Biochemist: How does a helical minibinder grip a surface that mixes greasy side chains with charges and exposed backbone? Covering hydrocarbon is favorable, but polar groups stripped of water need new partners. Our target is small ribosomal subunit protein uS10 from Listeria monocytogenes serovar 1/2a.

Target sequence: MAKQKIRIRLKAYDHRILDQSAEKIVETAKRSGASVSGPIPLPTEKSIYTVLRAVHKYKDSREQFEMRTHKRLIDIVNPTPQTVDSLMRLDLPSGVDIEIKL

Starting binder, 94 residues: GLEEMAREMERLLRRQQRQEAKGPNASEAELREILRESSELANAFNREYHRRAAEEGPGDLAAHRRRERYYRRFRRSYLQVLFKGISQLIQMNQ

A model of the two together, with the target as the first chain:
Amino acid sequence: MAKQKIRIRLKAYDHRILDQSAEKIVETAKRSGASVSGPIPLPTEKSIYTVLRAVHKYKDSREQFEMRTHKRLIDIVNPTPQTVDSLMRLDLPSGVDIEIKL
Amino acid sequence: GLEEMAREMERLLRRQQRQEAKGPNASEAELREILRESSELANAFNREYHRRAAEEGPGDLAAHRRRERYYRRFRRSYLQVLFKGISQLIQMNQ
């Protein structure tokens, strides 16, 4: 029977909360009996956002800012129902985004 | 906005729950579509969340609290969509 794997990609603009969250996920999965690989850093993503501001006397103005998205990859091998249930109940800091793929 | 994205994620959760209720009759294609839509929505939410955080002044505590409340609402539904949907797909492929 092929082993099942949950691939979790964590994203955050603050790398400190990202690493804290990755650690929580790894420890929670290990405590449930699953095998865990990671956290592995992935390339940082840059996004540029443009916001139109109110018209100034001389011309329209635009404001741009750059956001860096830090990423971590975690693989959980042979997750149990307890593993999934425990991960659903995690209380992660604000600003951490979780993406999961099979 | 953030509130609307949180409500949209709650709608995705209800779609996932309807598939869960079907048990063996669930549609694998619909479950994968729900997961795909939820991922796209989460990316959009994350971008908007941090854009607002960058625009808010440090003294605007009401804005900070409102943004945090929408984040927690969104996250709760999102985690359920992800983990319940993935668990169901794993079971269907056994």
């Amino acid at each position: 029977m092929a082993k099942q794997k949950i691939r979790i990609r964590l994203k955050a603009y603050d790398h400190r909360i990202l690493d804290q969250s990755a650690e929580k996920i790894v420890e929670t999965a290990k405590r449930s009996g699953a095998s865990v690989s990671g956290p592995i850093p992935l390339p940082t993503e840059k996004s540029i956002y443009t916001v139109l501001r109110a018209v100034h006397k001389y011309k329209d103005s635009r404001e741009q800012f750059e956001m860096r998205t830090h990423k971590r990859l975690i693989d959980i091998v042979n997750p149990t129902p307890q593993t999934v249930d425990s991960l659903m109940r995690l209380d992660l800091p604000s600003g951490v985004d979780i993406e999961i793929k099979l | 906005g953030l509130e609307e994205m949180a409500r949209e994620m709650e709608r995705l959760l209800r779609r996932q729950q309807r598939q869960e209720a079907k048990g063996p009759n669930a549609s694998e294609a619909e479950l994968r579509e729900i997961l795909r839509e939820s991922s796209e929505l989460a990316n959009a939410f994350n971008r908007e969340y941090h854009r607002r955080a960058a625009e808010e002044g440090p003294g605007d505590l009401a804005a900070h609290r409102r943004r945090e409340r929408y984040y927690r609402r969104f996250r709760r539904s999102y985690l359920q969509v992800l983990f319940k949907g993935i668990s169901q797909l794993i079971q269907m492929n056994q």

Structural biologist: The structures, and the verdicts on whether a swap strengthens, weakens or maintains binding, are computed rather than measured. Each design is compared with the running best, initially the starting binder, which cannot be placed reliably on the target.

Biochemist: What does A42N, in the binder's second helix, do?

Structural biologist: Predicted binding is improved, and this becomes the running best. N42 hydrogen-bonds to target D97. An amide can donate to a carboxylate as alanine cannot, which may help settle the binder in place.

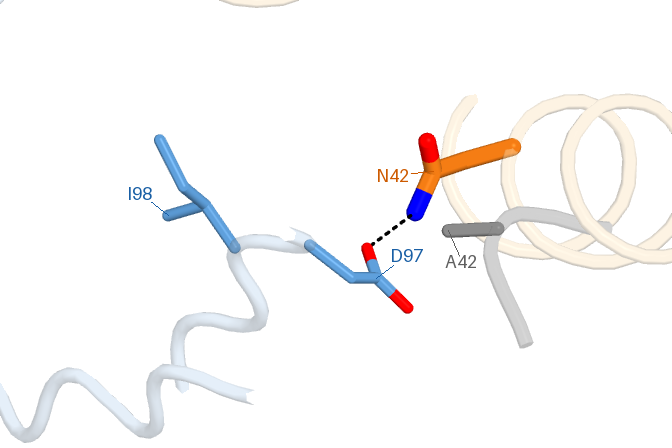
A42N, with the old side chain in gray, the new one in orange, and target D97 and I98 in blue. The close-ups each come from a single predicted structure, whose polar contacts are dashed; the text goes by what most predictions agree on, which may be fewer bonds.

Biochemist: And Y71F, in the third helix?

Structural biologist: It is predicted to be tolerated, but brings no gain and is not kept. Both rings rest against target S94. Phenylalanine gives up tyrosine's hydrogen bonds to the backbone of target G95 and V96, so the hydroxyl seems dispensable here.

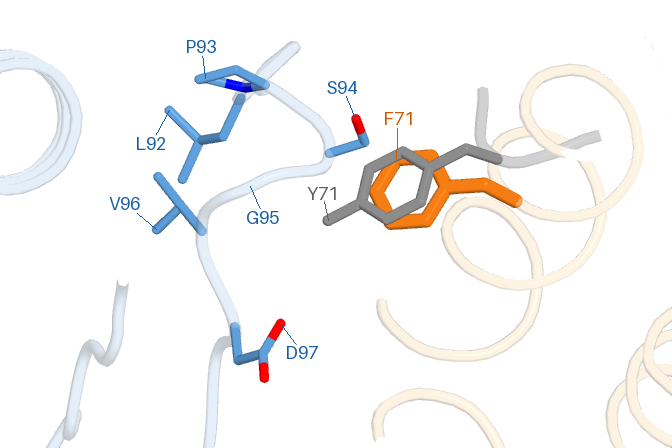
Y71F beside target L92, P93, S94, G95, V96 and D97.

Biochemist: What about L79F, further along that helix?

Structural biologist: Predicted binding is essentially unchanged, so leucine stays. It grazes target M88, L90 and I98, whereas phenylalanine sits firmly against I98. Binder Q80 loses its contact with target M88, perhaps offsetting that gain.

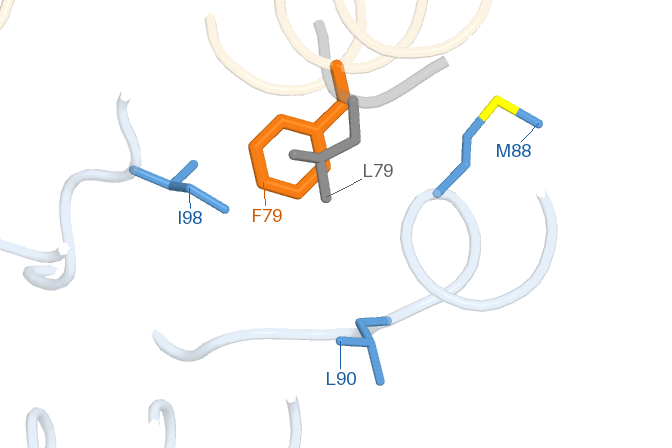
L79F with target M88, L90 and I98.

Biochemist: How does R32Y, in the second helix, fare?

Structural biologist: Predicted affinity decreases, and the swap is dropped. R32 only brushes target L102, yet with tyrosine the binder has no dependable placement. So slight a contact does not explain the loss.

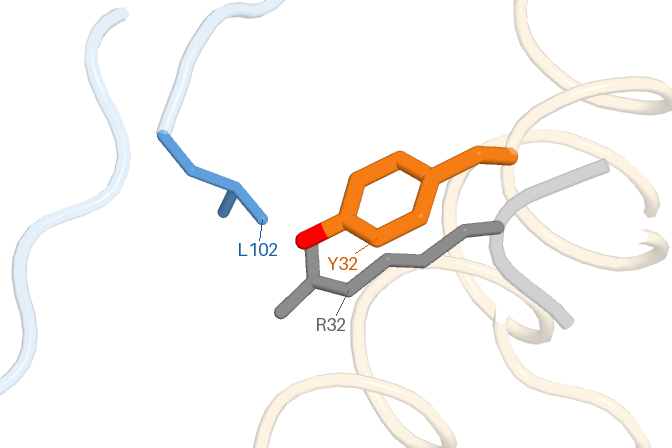
R32Y near target L102.

Biochemist: What happens with S87V, late in the third helix?

Structural biologist: Predicted affinity is about the same, and serine remains. Either side chain lies against target V84, so valine's extra hydrocarbon reaches nothing new. Meanwhile, binder R75 trades a hydrogen bond to the target's V96 backbone for a salt bridge with its D91.

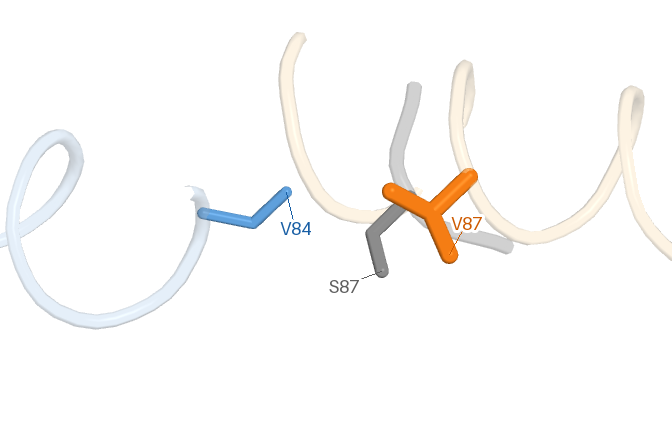
S87V next to target V84.

Biochemist: And N46F, in the second helix?

Structural biologist: The swap is predicted to be neutral and is not carried forward. Phenylalanine still touches target D97 but cannot hydrogen-bond to it as asparagine does. New contacts may compensate: binder R51 with target Y49, and binder L89 with target L102.

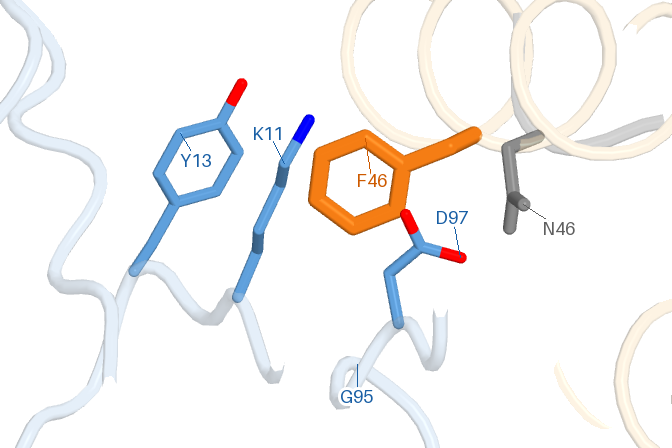
N46F among target K11, Y13, G95 and D97.

Biochemist: What does Q80L do in the third helix?

Structural biologist: Predicted binding holds steady, so glutamine stays. Both residues lean on target M88, while binder K84 loses its contact with that methionine. A greasier side chain here apparently offers no net benefit.

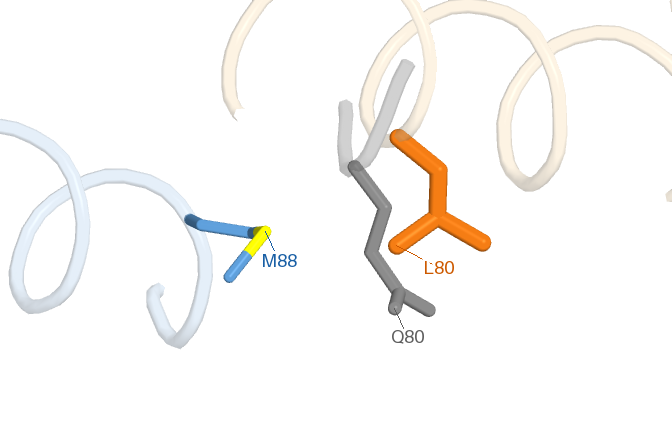
Q80L beside target M88.

Biochemist: How about R75W, in the same helix?

Structural biologist: That is predicted to be damaging, and arginine is retained. R75 hydrogen-bonds to the backbone of target L92 and V96; with tryptophan, the modelled docking becomes uncertain. Arginine's flexible reach and multiple donors probably suit this loop's carbonyls better than a rigid indole does.

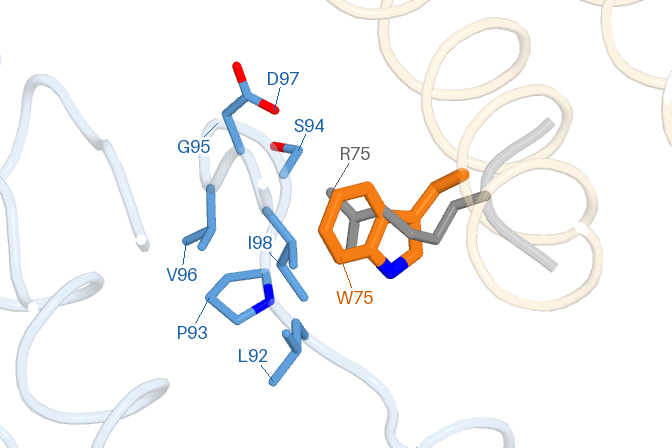
R75W with the target stretch from L92 through I98.

Biochemist: Returning to binder position 42, what about N42Y?

Structural biologist: Predicted affinity is far lower, so asparagine stays. N42 has its hydrogen bond to target D97, whereas the tyrosine design finds no convincing arrangement on the target. Taken with alanine, this suggests that the position needs a side chain both polar and compact.

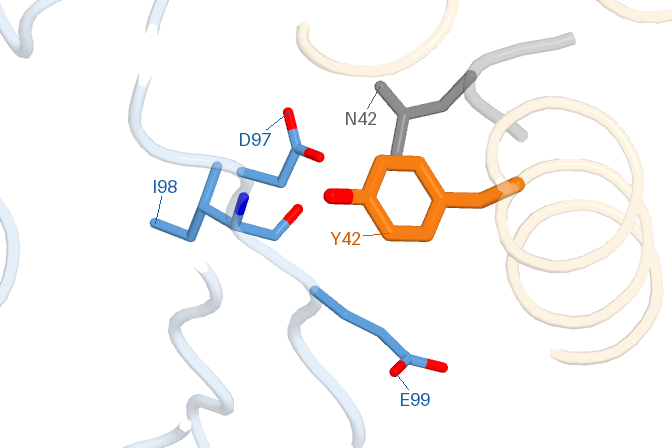
N42Y near target D97, I98 and E99.

Biochemist: And S87Y?

Structural biologist: Predicted affinity increases greatly, making this the running best, with N42 retained. Serine meets only target V84, but tyrosine spans target P79, T80, P81 and V84. A broad ring plausibly suits these proline surfaces. Elsewhere, binder L79 and F83 gain contacts with target M88 and I8, respectively, and binder Q91 hydrogen-bonds to target Q4, so the whole helix may be better seated.

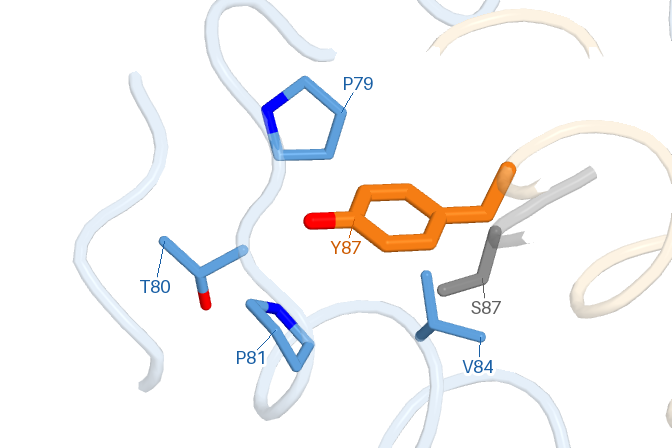
S87Y with target P79, T80, P81 and V84.

Biochemist: What comes of Y78F, in the third helix?

Structural biologist: Predicted binding is sharply reduced, and tyrosine is kept. Y78 hydrogen-bonds to the backbone of target I98, a strand residue that phenylalanine scarcely reaches. Binder Y87 also loses target P79, and binder Q91 loses its bond to target Q4. Since the swap removes only a hydroxyl, that group probably anchors the helix to the strand.

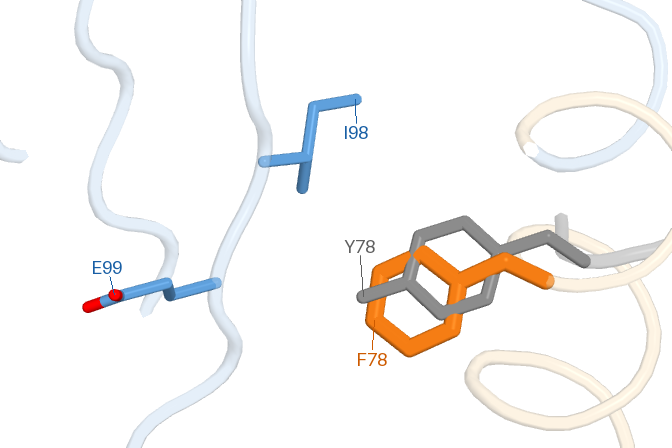
Y78F beside target I98 and E99.

Biochemist: What about Y71N?

Structural biologist: It is predicted to diminish binding severely and is discarded. In the running best, Y71 covers target P93 and S94 and bonds to the backbone of P93 and V96. Asparagine retains only the S94 contact, and binder N46, R75 and Q91 each lose a hydrogen bond. Given that phenylalanine is tolerated in an earlier background, the ring is probably what matters.

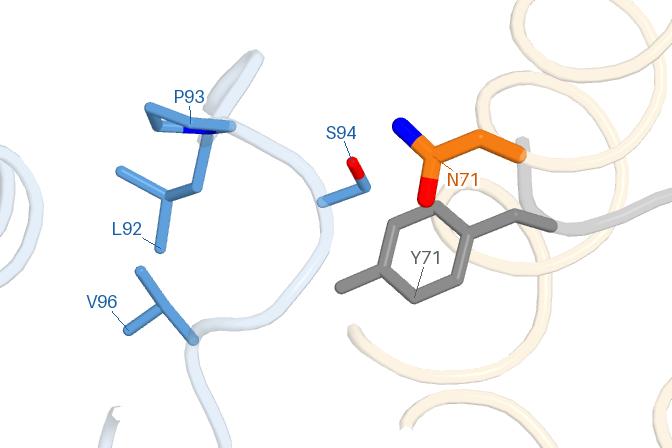
Y71N with target L92, P93, S94 and V96.

Biochemist: How does L82F, also in the third helix, compare?

Structural biologist: Predicted affinity is lower, so the running best stands. Both side chains contact target I100, but the surroundings shift. Binder N42 and N46 give up their bonds to target D97, binder H50 takes over, and N42 turns to the target's I98 backbone. Binder R75 gains contact with I98, while binder Q91 loses target Q4. The rigid ring may fit awkwardly, though these contacts do not establish that.

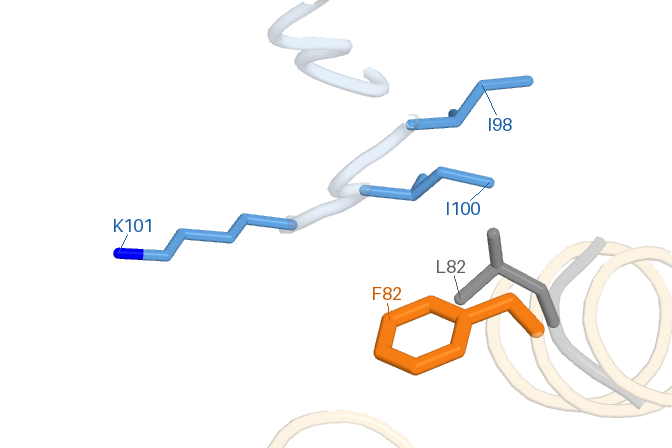
L82F near target I98, I100 and K101.

Biochemist: And I90W, toward that helix's end?

Structural biologist: The swap is predicted to be very damaging, and isoleucine stays. I90 touches target Q4, and tryptophan adds target I6 and P79. However, binder Y78 loses its bond to the target's I98 backbone, and binder H50 again replaces N42 and N46 in bonding to target D97. The added bulk may buy local contact by displacing the rest of the helix.

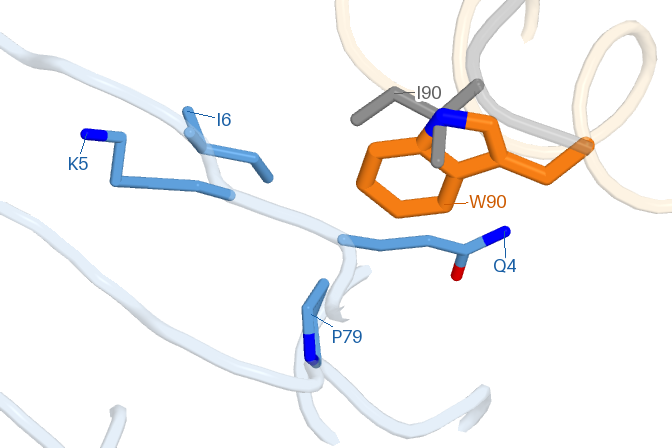
I90W among target Q4, K5, I6 and P79.

Biochemist: What does Y87M do?

Structural biologist: Predicted binding is reduced, so tyrosine remains. Methionine keeps target T80, P81 and V84 but misses P79. Binder R75 gains contact with target L92 but loses its bond to target V96, and binder Q91 releases target Q4. A slender chain seems to cover this patch less well than a ring.

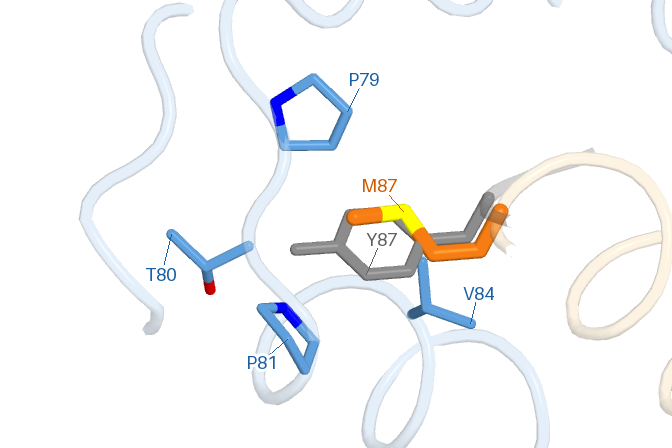
Y87M beside target P79, T80, P81 and V84.

Biochemist: How about Q80A?

Structural biologist: Predicted binding is unchanged, as is the running best. Alanine hardly reaches target M88, which glutamine rests on, and binder R75 loses backbone bonds to target L92 and P93. With leucine also tolerated, binder position 80 appears permissive.

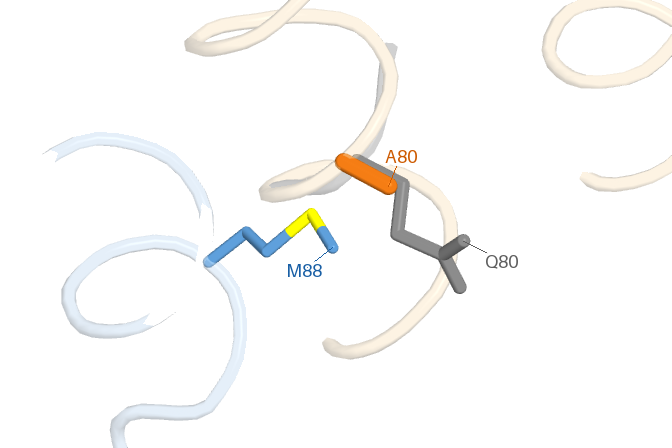
Q80A next to target M88.

Biochemist: And K84M, a helical turn away?

Structural biologist: Predicted affinity decreases, and lysine is kept. Both residues lie against target M88, so the local contact offers no explanation. Binder Y87 loses target P79 and binder Q91 loses its bond to target Q4, which may reflect a shift of the helix.

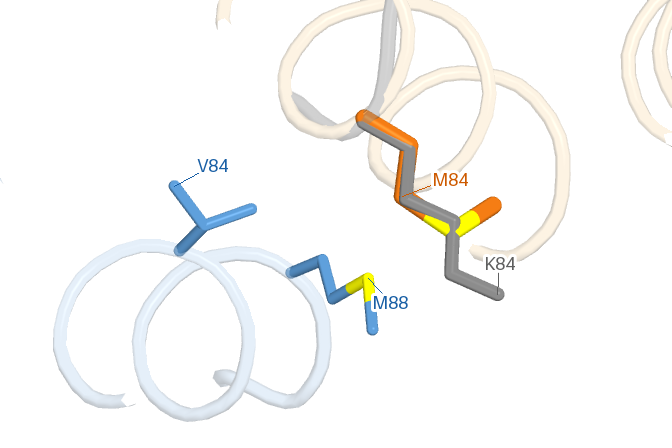
K84M with target V84 and M88.

Biochemist: What happens with L82M?

Structural biologist: It is predicted to boost binding and joins N42 and Y87 in the running best. Like leucine, methionine contacts target I100, and its flexible, unbranched chain may fit better than either leucine or phenylalanine. Binder Y78 gains a hydrogen bond to the I100 backbone. Binder N42 moves to the target's I98 backbone, while binder H50 leaves target Y13 and replaces N42 and N46 in bonding to target D97. That exchange at D97 also accompanies L82F and I90W, so it cannot alone explain the gain.

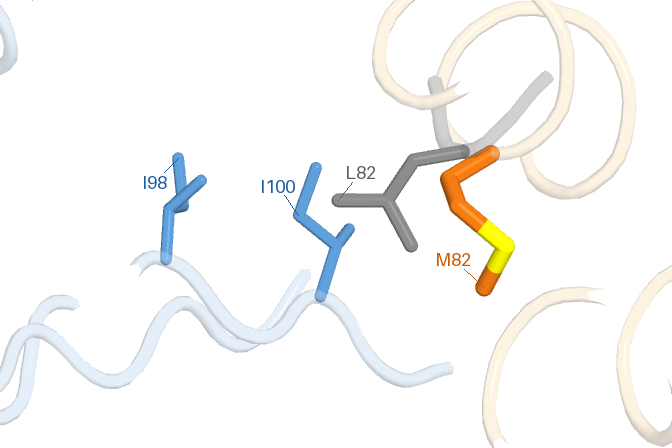
L82M beside target I98 and I100.

Biochemist: What about Y87E?

Structural biologist: Predicted affinity is lower, and the swap is set aside. Of tyrosine's partners, glutamate keeps only target V84. Binder I86 also loses target I100 and K101, and binder Q94 loses its hydrogen bond to target Q4. A carboxylate is probably a poor match for this largely nonpolar patch.

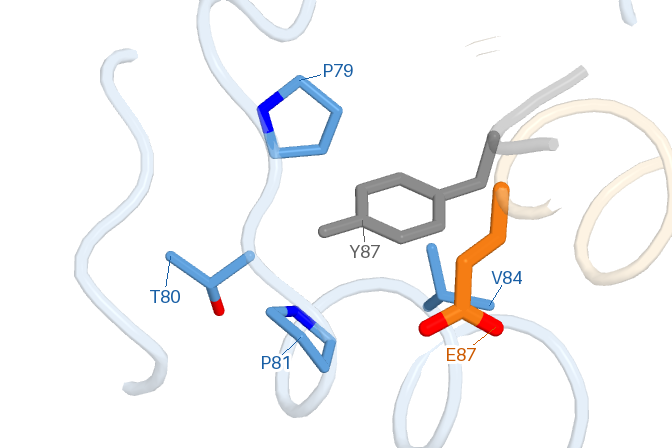
Y87E near target P79, T80, P81 and V84.

Biochemist: Which design ranks best overall?

Structural biologist: The one combining A42N, L82M and S87Y. Its predicted binding is much improved over the start, and its interface is modelled with confidence.

Its sequence is: GLEEMAREMERLLRRQQRQEAKGPNASEAELREILRESSELNNAFNREYHRRAAEEGPGDLAAHRRRERYYRRFRRSYLQVMFKGIYQLIQMNQ

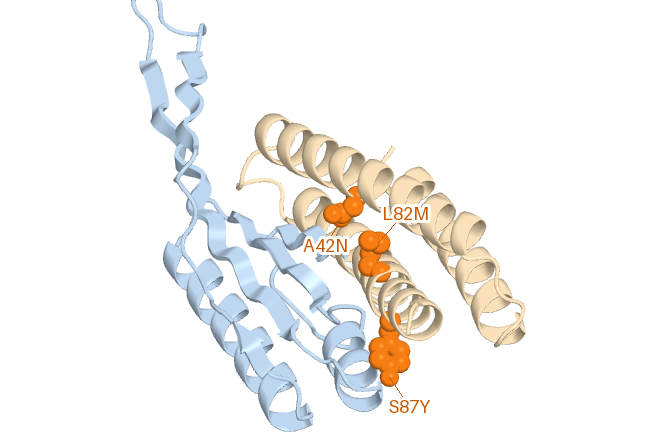
The whole complex, with the target in pale blue, the binder in pale orange, and the side chains changed by A42N, L82M and S87Y as orange spheres.

Biochemist: So what does this target want from a binder?

Structural biologist: The predictions favor a third helix that covers nonpolar surface while hydrogen-bonding to exposed backbone. For packing, they favor tyrosine at binder position 87, over the target's P79 to V84 patch, and flexible methionine at 82, against target I100. Binder F83 and I86 also contact target I6 and I100, among others, though no swap tests them.

Along the target's L92 to I100 stretch, the preferred binder residues are an aromatic at 71, arginine at 75, and tyrosine with its hydroxyl at 78. The second helix adds polar contacts around target D97 and I98, with compact asparagine favored at binder position 42. Binder positions 46, 79 and 80 accept the alternatives tried without predicted gain.

The predictions argue against bulky aromatics at binder positions 42, 75, 82 and 90, against losing the ring at 71 or 87, and against removing the hydroxyl at 78. R32Y and K84M are disfavored for less evident reasons. Extra local contact is a poor guide by itself, so each side chain is best judged by what happens across the whole modelled interface.